Mutations in an antibody Fv against a Marinimicrobia rhodanese domain-containing protein

Target sequence: MFKKKAYFKCISITEAKAVIKSKNAAFVDIRDESSFSNSHIPNAIHLTKNNMDSFLKNKNKYDHLIVYCYHGILSRDAAEFFIKQGFKNVYSLNGGFSEYAQTQTELQRNNEAKEIL

Starting Fv, with VH and VL each numbered sequentially: VH: EVQLQESGPSLVKPSQTLSLTCSVTGDFRNSFFLSWIRKFPGNKLEYMGYIFLLGYTLYHPSLKSRISITRDTSKNQHYLQLSSVTTEDTATYYCANGYSGYWGEGTLVTVSA VL: DIVLTQSPATLSVTPGDSVSLSCRASQSVGMEFHWYQQKSHESPRLLIKYEDQRQSGIPSRFSGSGSGTDFTLSINSVETEDFGMYFCQQRSFFHQTFGGGTKLEIK

All structures and effects were derived from computation, and none was measured in an experiment.

1. VH F52W + VL D52N was predicted to be harmful. VH F52, in CDR-H2, had rested on the target's helical A78 and F81, while VL D52 only grazed target K3. Tryptophan may have been too bulky for that surface, but the candidate gave no reliable pose in which to check this.

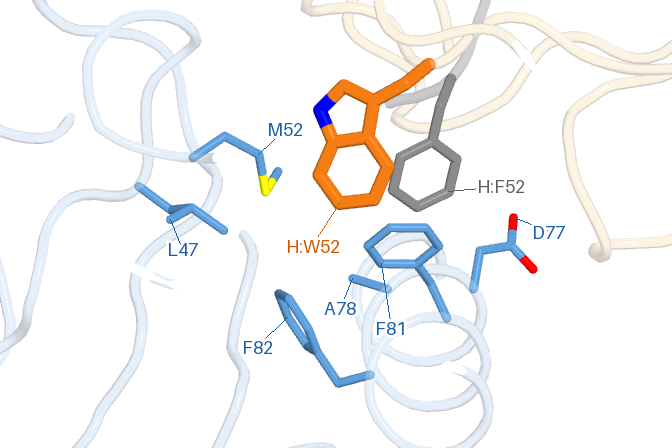
VH F52W near target A78 and F81, with the old side chain gray, the new one orange and target residues blue. The close-ups each come from a single predicted structure, whose polar contacts are dashed; some don't hold up in repeat predictions, and the text doesn't count them.

2. VH L54S + VL E32G scored below the parent sequence. VH L54 had lain against target I30, L47 and T48, and VL E32, in CDR-L1, had formed a salt bridge with target K84. No dependable pose emerged; the loss of either nonpolar surface or charge could have been responsible.

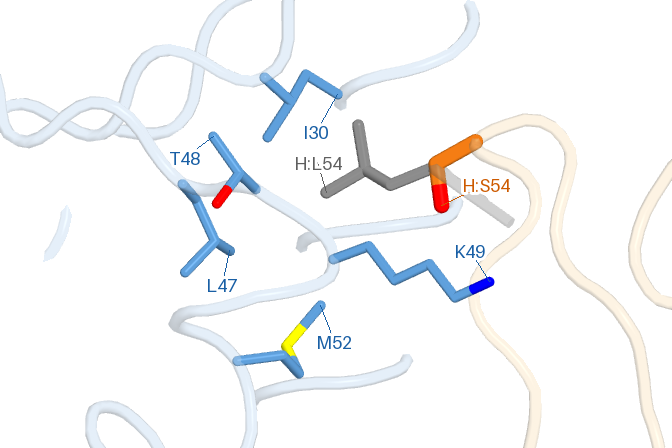
VH L54S, overlaid on the earlier pose, with target I30, L47 and T48.

3. VH L53F + VL M31D was computed to be strongly favorable and became the parent sequence. In CDR-H2, leucine had reached target I30 and L74, whereas phenylalanine also reached M52, A78, F81 and F82. VL residue 31 traded packing on target K5 for a glancing contact with K4, and VL E32 no longer sat near the like-charged target E80. Fuller occupation of a hydrophobic pocket was the likeliest explanation, although neither mutation was tried alone.

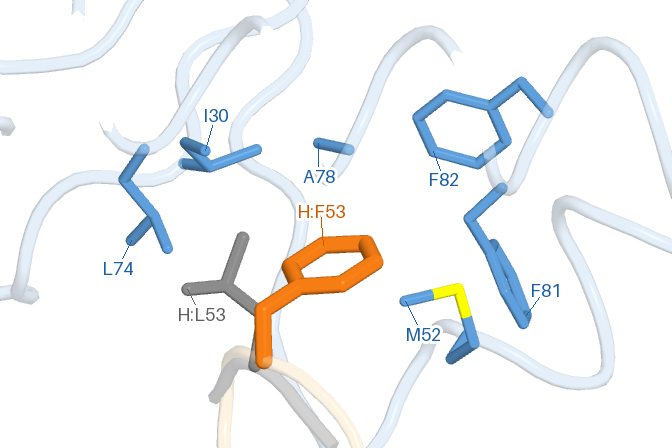
VH L53F among target I30, M52, L74, A78, F81 and F82.

4. VH G55A + VL E32D was predicted to be harmless but no improvement, and was not kept. Alanine, like glycine, only brushed target K49. The shorter aspartate preserved the salt bridge to target K84, suggesting that either acid could serve there.

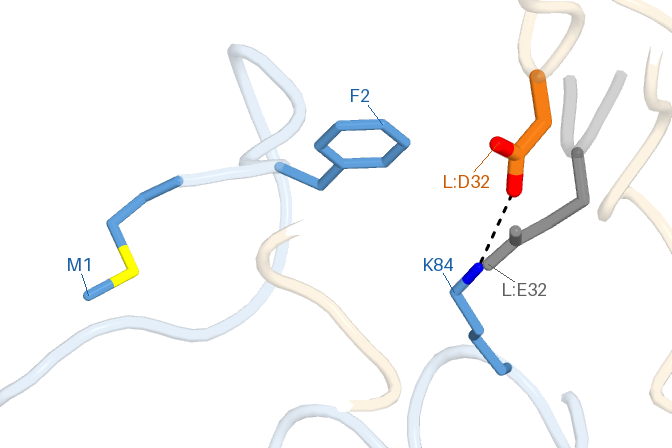
VL E32D beside target K84.

5. VH F32Q + VH L54V was expected to help, and both mutations entered the parent sequence. Glutamine, in CDR-H1, lay on target L74 as phenylalanine had. Valine kept target I30 and T48, gave up L47 and gained a backbone-to-backbone hydrogen bond with K49, while VH Y56 lost contact with target L56. The smaller side chain may have let the two backbones meet, though its contribution was not isolated.

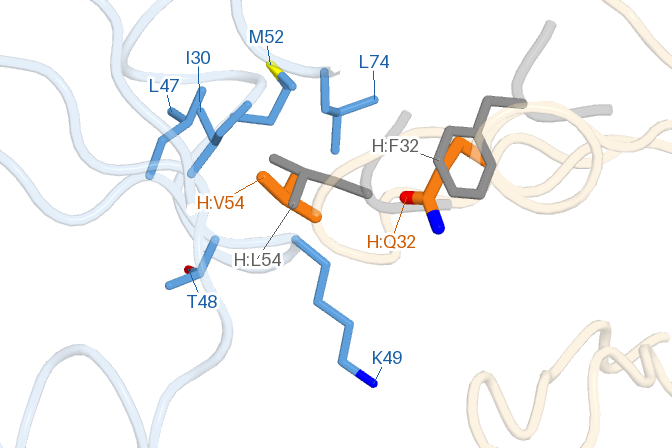
VH L54V and F32Q with target I30, T48, K49 and L74.

6. VH G55A + VH G98R was computed to be unfavorable. Residue 55 still skimmed target K49. G98, in CDR-H3, had lightly touched target M1 and F2, but arginine found no lasting partner, and VL E32 again approached target E80. Since G55A had been tolerated in candidate 4, arginine was the more probable cause.

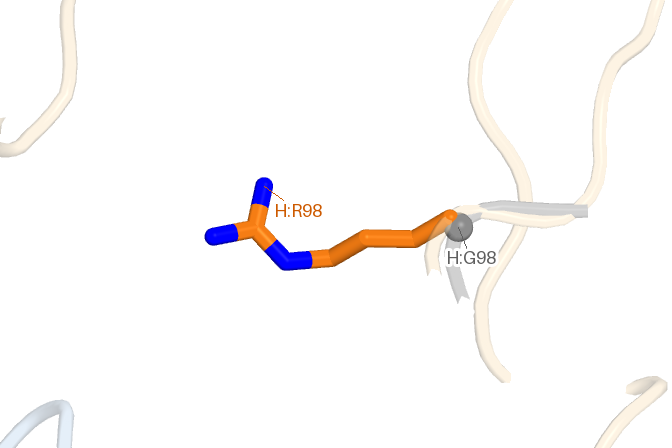
VH G98R, with the old binder overlaid on the new pose and no target residue close enough to draw.

7. VH Y56E + VH G101L scored far below the parent sequence. Y56, in CDR-H2, had packed against target M52 and hydrogen-bonded to D53; G101 had grazed target F2. Glutamate would remove the ring and bring a negative charge toward D53, but without a credible pose this remained conjecture.

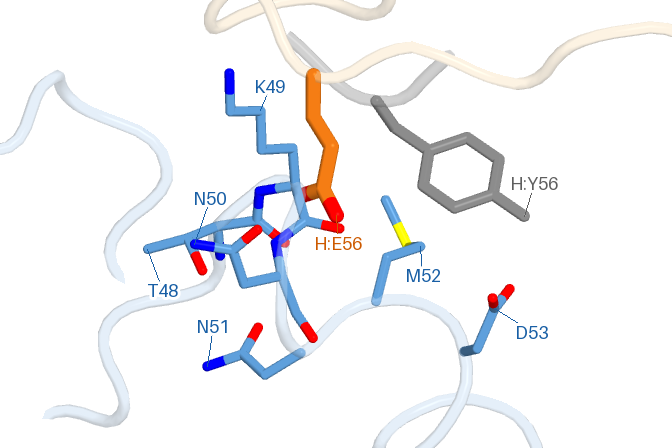
VH Y56E, overlaid on the earlier pose, near target M52 and D53.

8. VH R29V + VH F33L was expected to hurt considerably. R29, in CDR-H1, had lain along target I73 and formed a salt bridge with D77, and valine did neither. Residue 33 exchanged a faint contact with target M1 for one with D77. The pose moved and VH Y99 left D77, consistent with the loss of an electrostatic anchor.

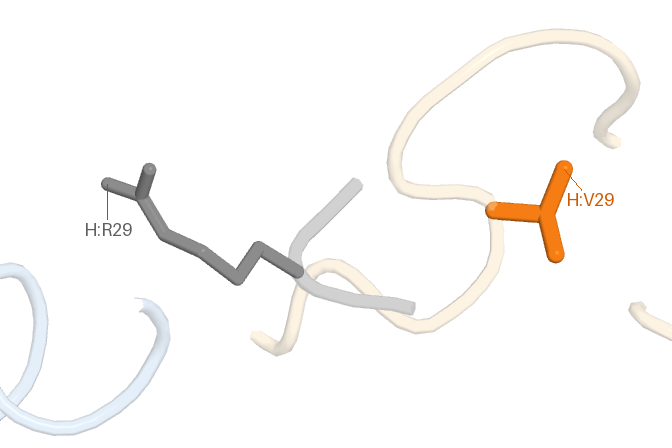
VH R29V, with the old binder overlaid on the new pose and no target residue within drawing range.

9. For VH R29V + VH G98R, the computed effect was strongly unfavorable. Valine retained target I73 this time but could not pair with D77. R98 came close to the similarly charged target K84, and VH F53 lost target L74. A missing attraction and an added repulsion probably both contributed.

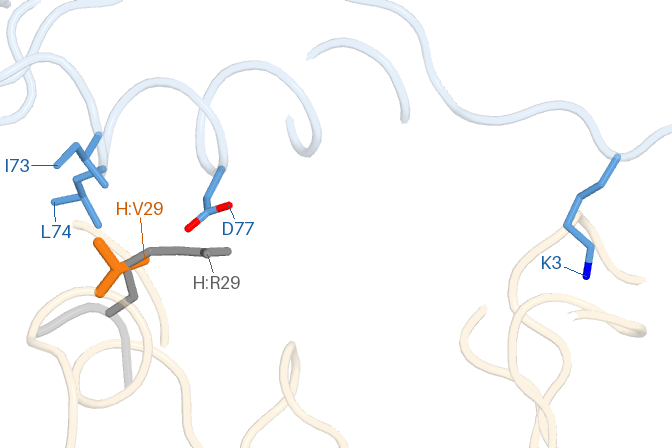
VH R29V with target I73, L74 and D77.

10. VH Y99H + VH S100N, both in CDR-H3, scored below the parent sequence. Tyrosine had rested against target D77, whereas histidine hydrogen-bonded to D77 and E80; residue 100 made no stable contact in either form. The pose shifted, VL D52 paired with target K3, VL E32 neared target E80, and VH R29 lost its salt bridge. The new polar bonds apparently did not repay these costs.

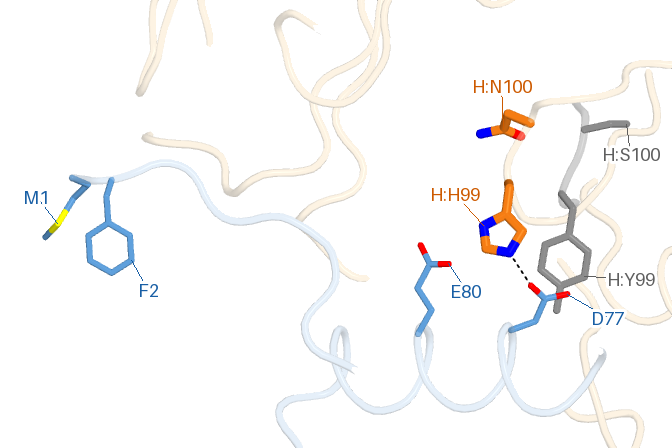
VH Y99H and S100N with target D77 and E80.

11. VH G98R + VL Q53E was predicted to be harmful. Arginine lost glycine's light contact with target M1 and F2, and VL residue 53, in CDR-L2, engaged the target neither before nor after. The pose changed and VH F33 settled on target D77, but the contacts offered no clear explanation.

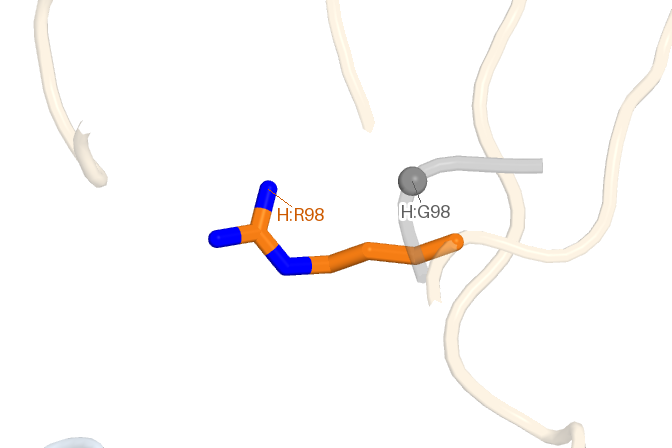
VH G98R, with no target residue near enough to show.

12. VL E32Y + VL K49Y was expected to hurt severely. Y32 packed against target K84 in place of the salt bridge, while framework residue 49 stayed on target F2. The lost charge pair was the evident difference, suggesting that packing was a poor substitute.

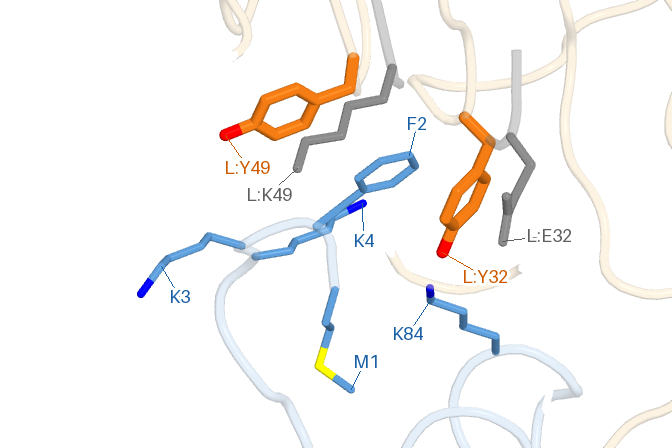
VL E32Y and K49Y with target F2 and K84.

13. VH Y56L + VH G98M scored well below the parent sequence. Neither new side chain held a contact, so tyrosine's packing on target M52 and hydrogen bond to D53 were both lost. In the altered pose, VH F53 exchanged target L74 for L47, and VH Y99 left target D77. Hydrophobicity alone seemed insufficient at position 56.

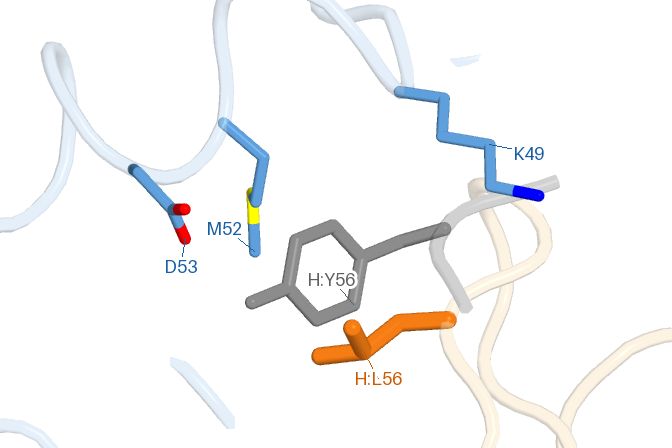
VH Y56L near target K49, M52 and D53.

14. VH F53Y + VH Y56M was computed to be highly unfavorable. It placed a hydroxyl on the ring that had occupied the target's nonpolar pocket and removed the one that had bonded to target D53. Either change could have been costly, and no trustworthy pose was available to distinguish them.

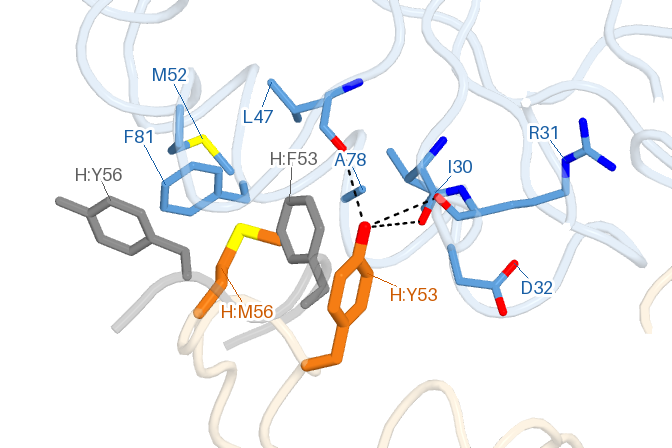
VH F53Y and Y56M with target I30, M52, A78 and F81.

15. VH F53A + VH Y56W was predicted to be very harmful. Alanine would leave the pocket around target I30, L74 and F82 largely empty, and tryptophan might not reproduce tyrosine's bond to target D53. The placement of the Fv was too uncertain to confirm either idea.

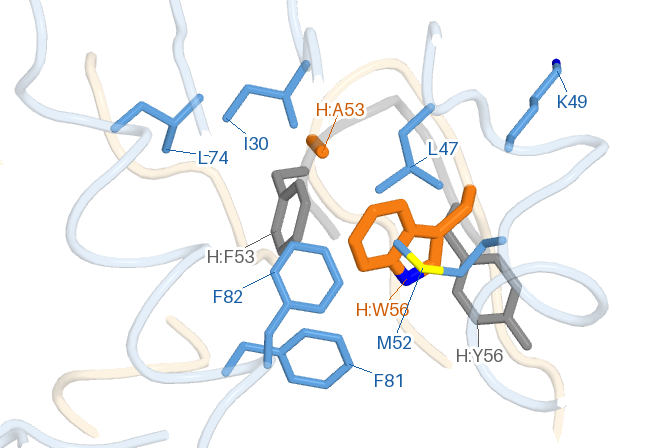
VH Y56W and F53A, overlaid on the earlier pose, with target I30, M52, L74 and F82.

16. VL Y50D + VL F93L fell far below the parent sequence. Y50, in CDR-L2, had packed on target F2 and K4 and hydrogen-bonded to the F2 backbone; aspartate merely brushed K5 in a displaced pose. Residue 93, in CDR-L3, kept target F81 and added K84. Release of the target's N-terminus was therefore the more plausible cause.

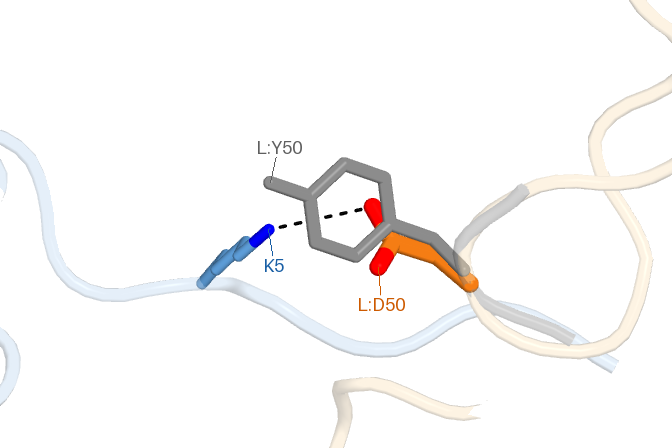
VL Y50D near target K5, with the old binder overlaid on the new pose.

17. VH F53P + VL K49A was expected to hurt greatly. Proline removed the pocket-filling ring and could have distorted CDR-H2, while alanine shortened a side chain that had lain against target F2. No convincing pose was obtained.

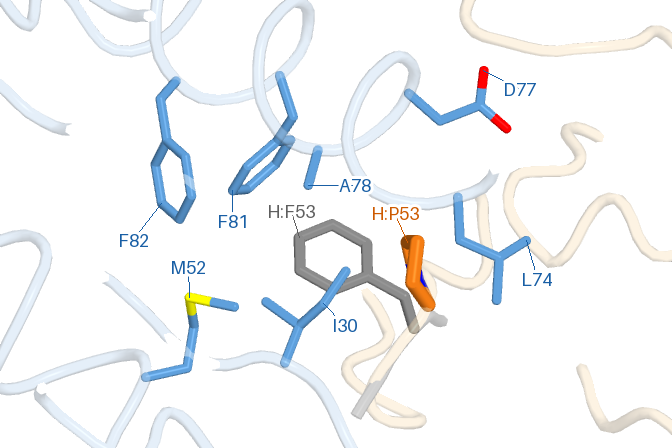
VH F53P with target I30, M52, L74, A78, F81 and F82.

18. VL D31Y + VL Y50K was computed to be markedly unfavorable. Residue 31 went from grazing target K84 to packing on K5, but lysine lost tyrosine's hold on target F2 and K4 and only skimmed E80. The pose shifted, and the salt bridge between VH R29 and target D77 disappeared. As in candidate 16, a charged residue seemed unable to replace Y50.

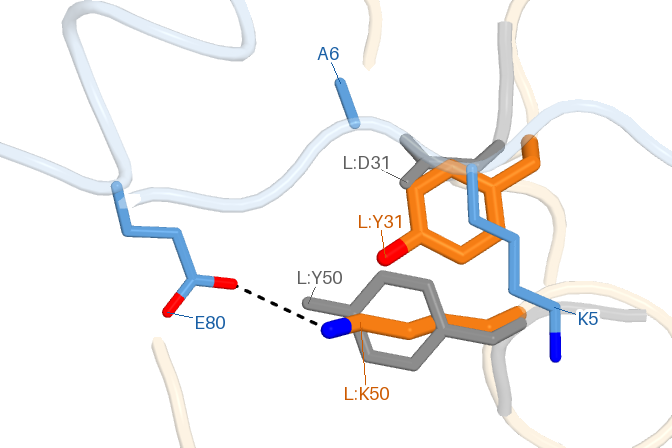
VL Y50K and D31Y with target K5, A6 and E80, the old binder overlaid on the new pose.

The best design was candidate 5, carrying VH F32Q + VH L53F + VH L54V + VL M31D. It scored far above the starting Fv, although its interface was predicted with only moderate confidence.

Final sequence: VH: EVQLQESGPSLVKPSQTLSLTCSVTGDFRNSQFLSWIRKFPGNKLEYMGYIFFVGYTLYHPSLKSRISITRDTSKNQHYLQLSSVTTEDTATYYCANGYSGYWGEGTLVTVSA VL: DIVLTQSPATLSVTPGDSVSLSCRASQSVGDEFHWYQQKSHESPRLLIKYEDQRQSGIPSRFSGSGSGTDFTLSINSVETEDFGMYFCQQRSFFHQTFGGGTKLEIK

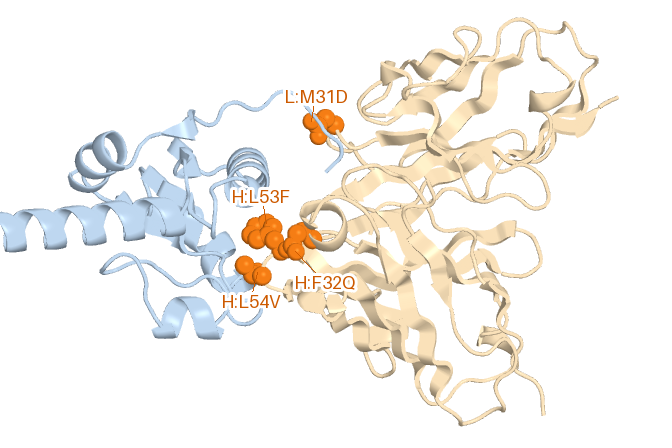
The final complex, with the target pale blue, the binder pale orange and the side chains that differ from the start as orange spheres.

The predictions favored a binder centered on CDR-H2, with phenylalanine at VH 53 in the pocket formed by target I30, M52, L74, A78, F81 and F82. Beside it, they favored a compact valine at VH 54, its backbone bonded to target K49, and tyrosine at VH 56 for target M52 and D53. VH F52 and VL F93 covered target F81, and VL F94 met target L56.

Around this core, the preferred designs paired arginine at VH 29 with target D77, against which VH Y99 also lay, and an acid at VL 32 with target K84. VL Y50 held target F2, assisted by VL H34, L46, K49 and R91.

The predictions argued against removing either salt bridge, replacing VH F53, VH Y56 or VL Y50, and putting a long side chain in place of VH G98. Because every candidate carried two mutations, these preferences remained inferences, firmest where several candidates agreed.